Researcher: A lone phenylalanine sits among the hydrophobic and charged residues of a mostly helical site on our target, a DUF2508 domain-containing protein from Clostridiaceae.

The target sequence is: MNRYSVVQYLLRKGSKYTPKQKKLLKDIEMARQELERCRIYFDTVKDPHLVDYAIYMEEAAKAKYMYLLNEMKKNKIKLKYKNISKNLDNNRKLS

The starting nanobody is: DVQLQESGGGSVQAGGSLTLSCTASGLISNLRYIGWYRQAPGKERELIATITDSRMILYKDSVQGRFIITRDNTGDNTKSTVTLQMNRLKPEDTAVYYCNTYDKVTGEHTWGQGTRVTVSS

Backbone model:
């Protein structure tokens, strides 16, 4: 819950952000959820013939997530590191 | 055809470390990934770590942070060596560890013969 609570908090403060920034925050949240689903699928796959599919799914989800994080930096969405760093540290396990 | 040779198994006390090695040789240019599975007594074989042809690394959650997979492709297209450094070993890590490859052109898996790891408390 802590991962989503920070992004949900920022969206709730949406009057601070432009429409482009709000969309970016929503897209980042959705990409994080999809990457989490891909991680779970990889962790539970049993059939070796489905492993390559699981790997491709996770590669794609990670690429999209990383793209969106870079767009957040370009659009100057500054995140308070204390609150966000816990979520980002948890996402480091995705490598 | 791909040939796999595993090494590095053995016995260690809980909290200890071991390094497993797998050398893939032969027609390795089409390998999508090289990975490690393990099979504990009475359990199903489980995938624990992979490294892909794009050098992406994926771990099962139960070993994340304790195991480190690396790949050495030092310009010799006939061989590739993958190393699994296993740290902070627990008795539940006791298993036969199998190296595995997947050929993305043929769709075939190749399996090593396995190397035994025993972790005593």
């Amino acid at each position: 819950m802590n991962r989503y609570s920070v992004v949900q908090y920022l969206l709730r403060k949406g009057s601070k952000y432009t429409p482009k920034q709000k969309k970016l925050l929503k897209d980042i949240e959705m990409a994080r959820q999809e990457l989490e689903r891909c991680r779970i699928y990889f962790d539970t796959v049993k059939d070796p013939h489905l492993v390559d599919y699981a790997i491709y799914m996770e590669e794609a989800a990670k690429a999209k997530y990383m793209y969106l994080l870079n767009e957040m930096k370009k659009n100057k969405i500054k995140l308070k590191y204390k609150n966000i760093s816990k979520n980002l540290d948890n996402n480091r396990k995705l490598s | 055809d791909v040939q796999l040779q595993e090494s590095g198994g053995g016995s260690v006390q809980a909290g200890g470390s071991l390094t497993l090695s797998c050398t893939a040789s032969g027609l390795i240019s089409n390998l999508r990934y090289i990975g490690w599975y393990r099979q504990a007594p009475g359990k199903e074989r489980e995938l624990i770590a992979t490294i892909t042809d794009s050098r992406m690394i994926l771990y099962k959650d139960s070993v994340q942070g304790r195991f480190i997979i690396t790949r050495d492709n030092t310009g010799d297209n006939t061989k590739s060596t993958v190393t699994l450094q296993m740290n902070r070993l627990k008795p539940e890590d006791t298993a036969v560890y199998y190296c595995n490859t997947y050929d993305k052109v043929t769709g075939e898996h190749t399996w090593g013969q396995g190397t035994r790891v025993t972790v005593s408390s």

Modeller: Every structure and outcome here comes from calculation, not experiment. Numbering runs sequentially along each chain, with no antibody scheme. That phenylalanine is target Phe42, which the nanobody covers with CDR2 and framework residues. Each step alters the incumbent, the best nanobody so far.

Researcher: Thr50 in CDR2 rests on target Phe42, while His109 in CDR3 lies against target Pro48 and hydrogen-bonds to its backbone. What about Thr50 to Trp with His109 to Tyr?

Modeller: Predicted binding is greatly reduced, and no reliable complex emerges. Tryptophan may be too bulky there, but either substitution could be responsible.

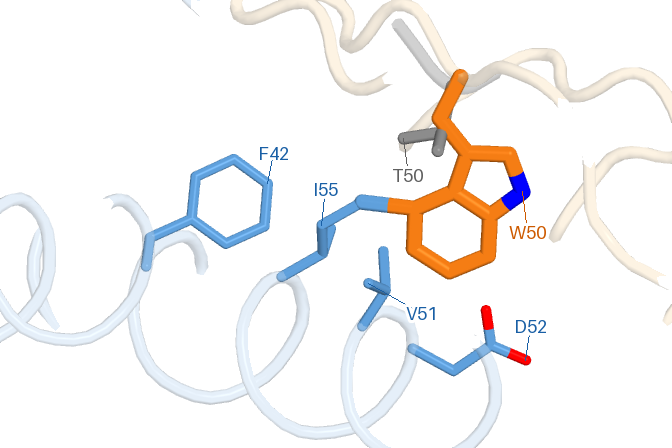
Thr50 to Trp is shown by Phe42 and Ile55, with the old side chain gray, the new one orange and target residues blue. Here and below, any dashes link polar atoms that lie close in one sampled model; only those that persist from model to model count as bonds in the text.

Researcher: And Thr52 to Arg? This CDR2 threonine touches target Ile55.

Modeller: It underperforms in silico, with an uncertain pose. A long, charged side chain probably fits poorly against isoleucine.

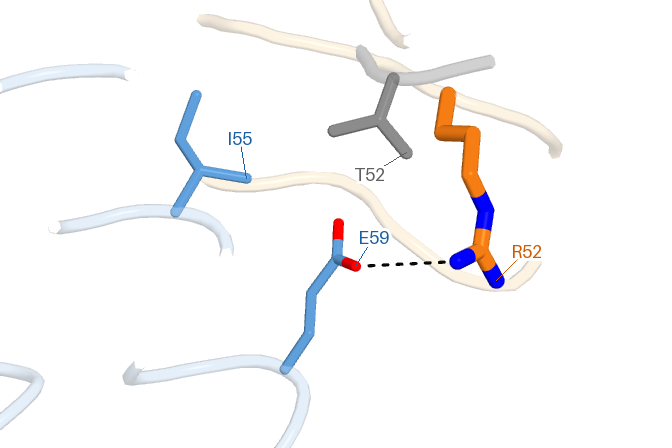
Thr52 to Arg appears with target Ile55 and Glu59.

Researcher: In CDR3, Gly107 grazes target His49, and His109 meets target Pro48. What about Gly107 to Lys with His109 to Leu?

Modeller: Predicted binding is improved, and both carry forward. Leu109 gives up the hydrogen bond but lies against target Pro48 and His49, while binder Thr50 gains contact with target Ile55. Lys107 stays peripheral. Leucine's nonpolar packing may explain the gain, though this step cannot separate the two.

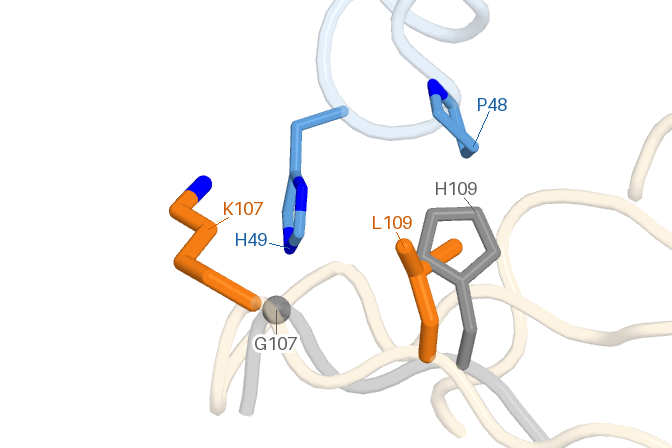
His109 to Leu and Gly107 to Lys appear with target Pro48 and His49.

Researcher: Met56 in CDR2 lies along target Glu58, Glu59 and Lys62. How does Met56 to Glu fare?

Modeller: It underperforms badly in silico and cannot be placed reliably. The target's glutamates plausibly repel the added negative charge.

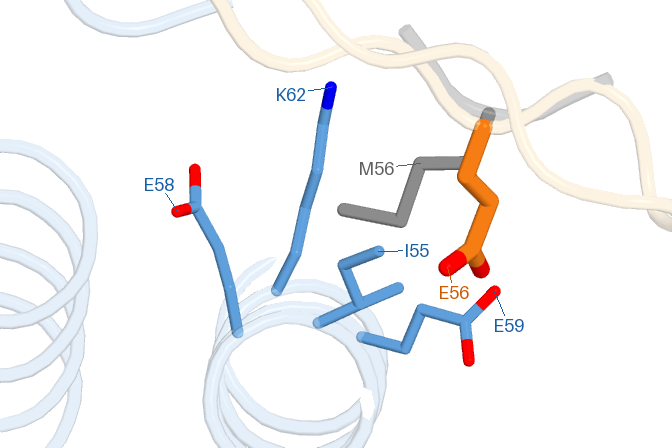
Met56 to Glu is overlaid on the earlier pose, by target Glu58, Glu59 and Lys62.

Researcher: Leu58 in CDR2 contacts target Phe42, Ile55 and Glu58, and Tyr102 in CDR3 contacts target Asp52. What of Leu58 to Val with Tyr102 to Asn?

Modeller: Predicted binding is sharply reduced, leaving no trustworthy pose. Both side chains shrink, so either might lose useful packing.

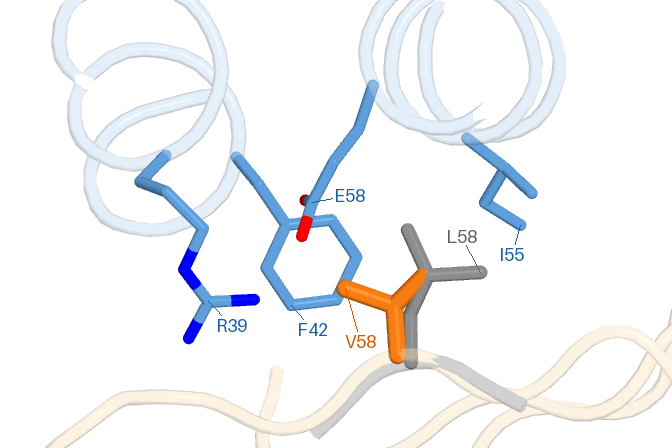
Leu58 to Val is drawn with target Phe42, Ile55 and Glu58.

Researcher: What about just Tyr102 to Lys, replacing the ring against target Asp52?

Modeller: This outperforms the incumbent in silico and replaces it. Lys102 still touches target Asp52, adding a salt bridge to it and a hydrogen bond to the backbone of target His49. Binder Arg32 loses its packing and salt bridge with that aspartate, and binder Lys60 its salt bridge with target Asp43. The new interactions apparently outweigh those losses.

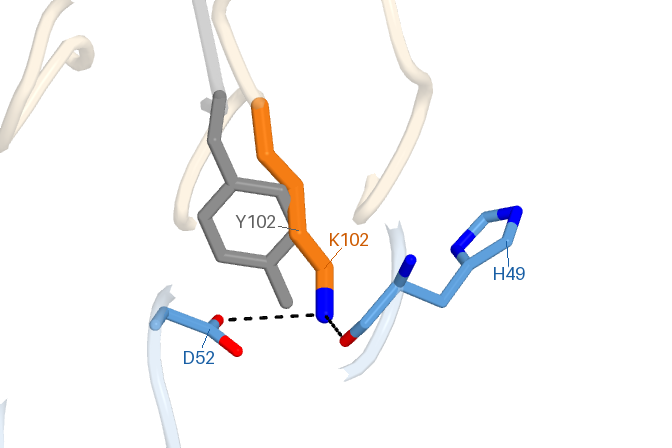
Tyr102 to Lys appears with target His49 and Asp52.

Researcher: And Met56 to Phe, where methionine meets target Glu58, Glu59 and Lys62?

Modeller: Predicted binding is improved, so Phe56 stays. It keeps target Glu59 and Lys62 and trades Glu58 for Ile55, probably extending the hydrophobic contact.

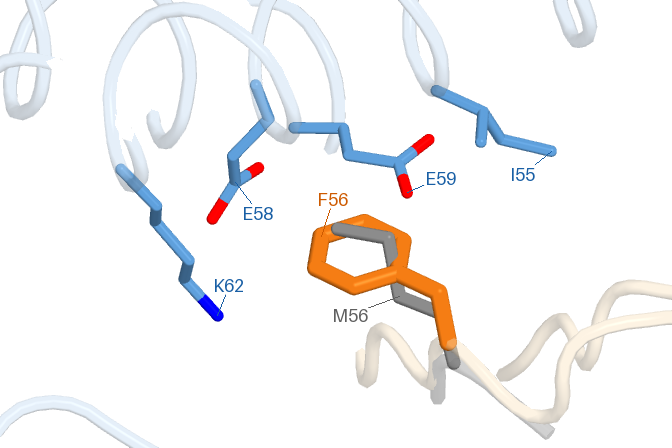
Met56 to Phe is shown with target Ile55, Glu58, Glu59 and Lys62.

Researcher: Lys107 only brushes target His49. What does Lys107 to Thr do?

Modeller: Predicted binding is essentially unchanged, and the incumbent keeps lysine. Threonine is equally peripheral, suggesting that Leu109 matters more in the earlier pair.

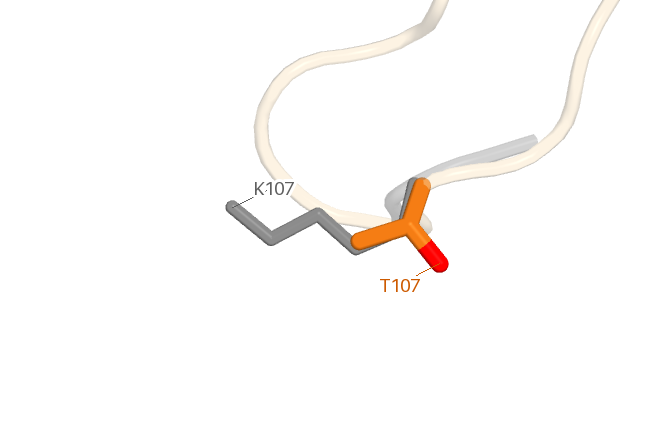
Lys107 to Thr is shown with the old binder laid onto the new pose and no target residue near enough to draw.

Researcher: Thr50 now touches target Phe42 and Ile55, while Asn100 in CDR3 skims target Pro48. What about Thr50 to Leu with Asn100 to Tyr?

Modeller: The pair underperforms severely in silico, without a dependable pose. Either larger side chain might crowd the interface.

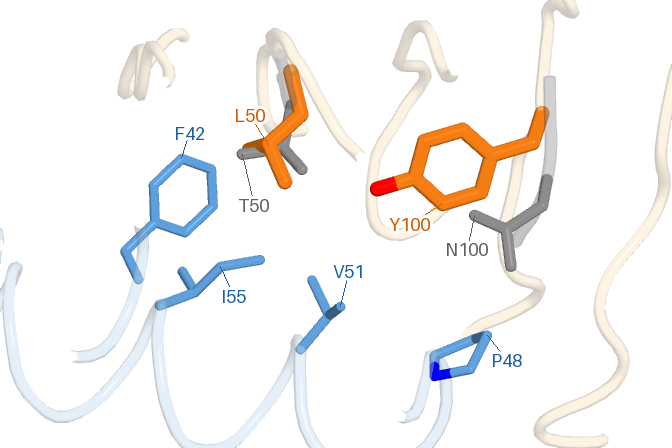
Thr50 to Leu and Asn100 to Tyr appear with target Phe42, Pro48 and Ile55.

Researcher: Tyr33 in CDR1 covers target Val51, Asp52 and Ile55, and Tyr59 in CDR2 hardly reaches target Phe42. How about Tyr33 to Trp with Tyr59 to Leu?

Modeller: Predicted binding is reduced. Trp33 keeps the same partners, and Leu59 grazes target Phe42 and Asp43. Binder Phe56 gains target Glu58, but binder Lys102 loses its packing against target Asp52. The larger ring may disturb its neighbours, although neither substitution is isolated.

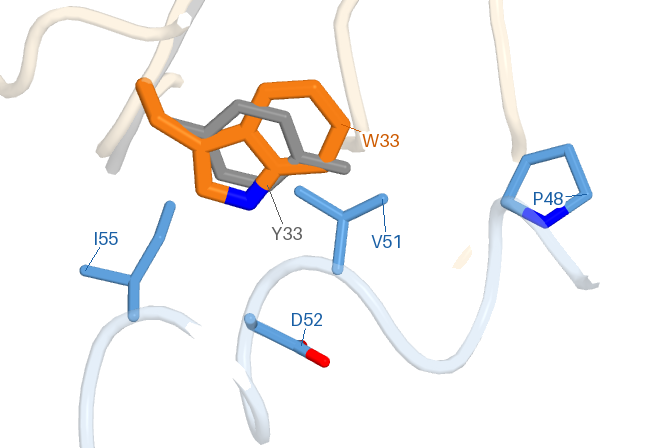
Tyr33 to Trp is drawn with target Val51, Asp52 and Ile55.

Researcher: What happens with Leu58 to Phe, where leucine meets target Phe42, Ile55 and Glu58?

Modeller: Predicted binding is greatly reduced. The ring keeps those partners, while binder Phe56 loses target Ile55. Crowding is possible, but the contacts hardly explain so large a drop.

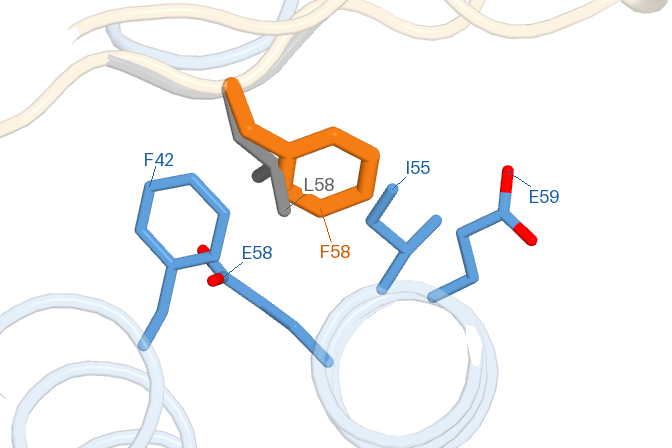
Leu58 to Phe appears by target Phe42, Ile55 and Glu58, with the old binder laid onto the new pose.

Researcher: And Thr50 to Ile, where threonine touches target Phe42 and Ile55?

Modeller: It underperforms in silico. Both contacts persist and binder Phe56 gains target Glu58, so the contacts offer no clear cause. Threonine's size or hydroxyl may matter.

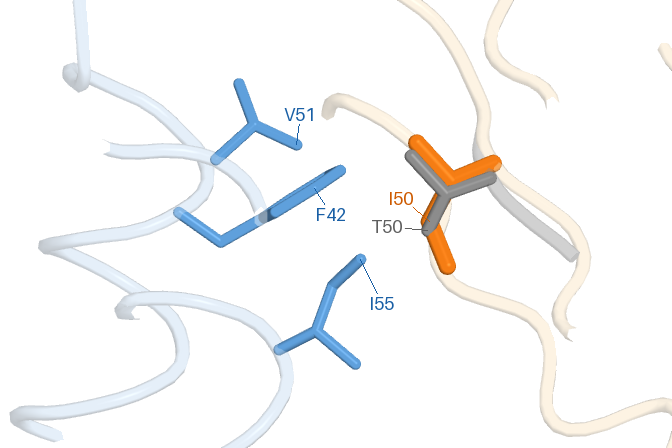
Thr50 to Ile is shown with target Phe42, Val51 and Ile55.

Researcher: How about Tyr33 to Leu, replacing the ring over target Val51, Asp52 and Ile55?

Modeller: Predicted binding is much reduced, and the placement is uncertain. Leucine probably cannot reproduce that broad, flat contact.

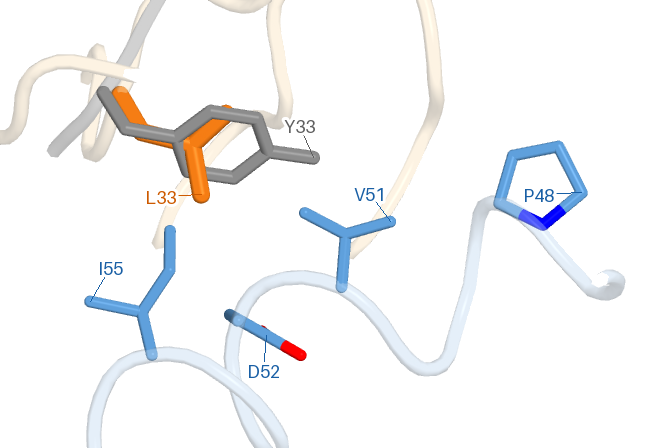
Tyr33 to Leu is overlaid on the earlier pose, by target Val51, Asp52 and Ile55.

Researcher: With Tyr33 on that same patch and Leu109 against target Pro48 and His49, what about Tyr33 to Phe plus Leu109 to Tyr?

Modeller: Together they underperform heavily in silico, giving no convincing complex. The missing hydroxyl at 33 or the added bulk at 109 could be responsible.

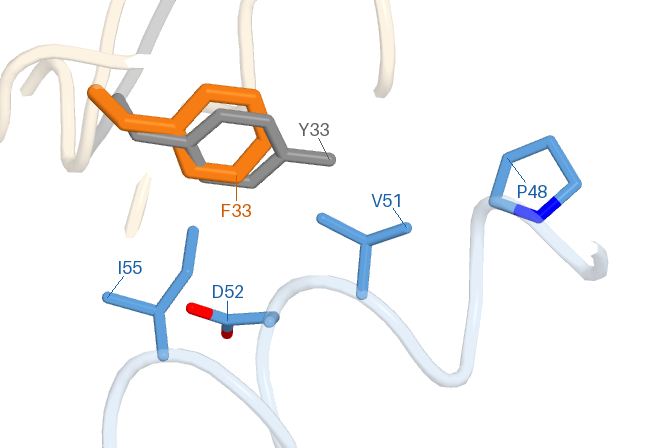
Tyr33 to Phe appears with target Pro48, Val51, Asp52 and Ile55.

Researcher: And Tyr33 to Ile, again starting from contacts with target Val51, Asp52 and Ile55?

Modeller: Predicted binding is strongly reduced. Ile33 exchanges target Val51 for Tyr56. Binder Tyr37 gains target Pro48, and binder Asp61 loses its salt bridge to target Arg39. The nanobody seems to sit differently without the ring.

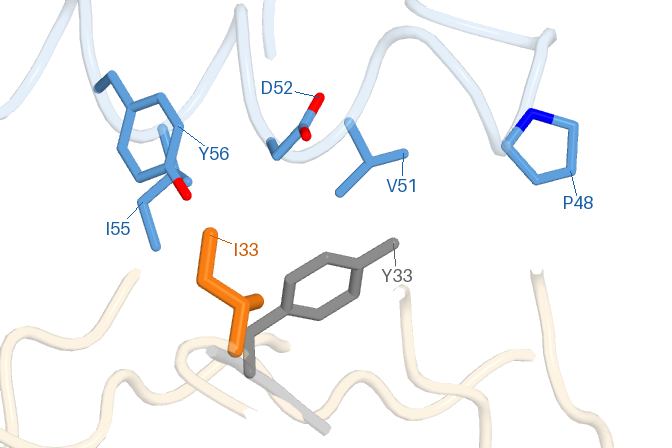
Tyr33 to Ile is drawn with target Val51, Asp52, Ile55 and Tyr56.

Researcher: Tyrosine's partners there include the acidic target Asp52. What does Tyr33 to Arg do?

Modeller: It underperforms by a wide margin in silico, with no reliable pose. Arginine could pair with aspartate, but its charge probably suits the neighbouring valine and isoleucine poorly.

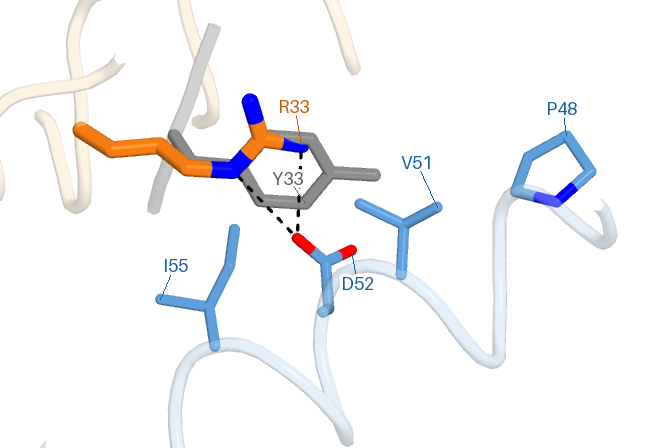
Tyr33 to Arg appears with target Val51, Asp52 and Ile55.

Researcher: What about Thr50 to Gly, at the contact with target Phe42 and Ile55?

Modeller: Predicted binding is sharply reduced, and the pose is doubtful. Glycine may leave a gap or loosen the backbone. Since larger replacements also fare worse, a close fit seems important.

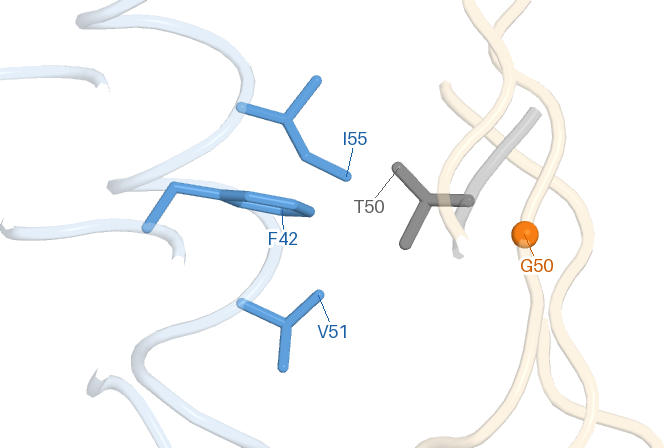
Thr50 to Gly is shown with target Phe42, Val51 and Ile55.

Researcher: Phe56 lies against target Ile55, Glu59 and Lys62. How does Phe56 to Ser compare?

Modeller: It underperforms the incumbent in silico. Serine hydrogen-bonds to target Glu59, which apparently cannot repay the lost packing.

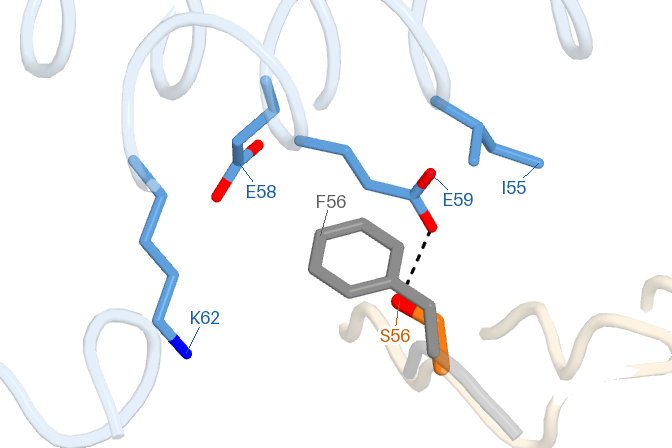
Phe56 to Ser appears with target Ile55, Glu59 and Lys62.

Researcher: Which design is best overall?

Modeller: The one carrying Met56 to Phe, Tyr102 to Lys, Gly107 to Lys and His109 to Leu. It far outperforms the starting nanobody in silico, with moderate confidence in its modelled interface.

Its sequence is: DVQLQESGGGSVQAGGSLTLSCTASGLISNLRYIGWYRQAPGKERELIATITDSRFILYKDSVQGRFIITRDNTGDNTKSTVTLQMNRLKPEDTAVYYCNTKDKVTKELTWGQGTRVTVSS

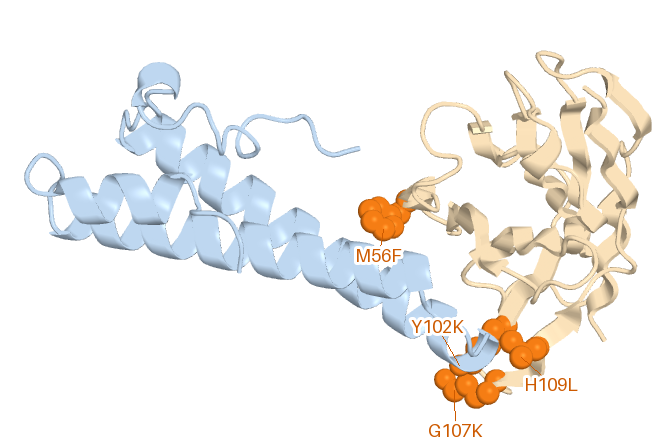
The final complex shows the target pale blue, the binder pale orange and side chains differing from the start as orange spheres.

Researcher: What does this target want from a binder?

Modeller: The predictions favor closely fitted cover over target Phe42, Val51 and Ile55. On the binder, that means tyrosine at 33, compact threonine at 50, leucine at 58 and a large hydrophobic side chain such as phenylalanine at 56. They also favor lysine at 102 facing target Asp52, and probably leucine at 109 against target Pro48 and His49. Binder position 107 accepts lysine or threonine.

The binder's framework adds contacts that no step tests: Leu47 and Trp111 provide packing, Lys60 hydrogen-bonds to the backbone of target Asp43, and Glu44 and Asp61 form salt bridges with target Lys46 and Arg39, respectively.

The predictions argue against replacing binder Tyr33, resizing Thr50, enlarging Leu58, or putting an acidic or small polar side chain at 56. Added hydrophobicity appears to help only where its shape fits.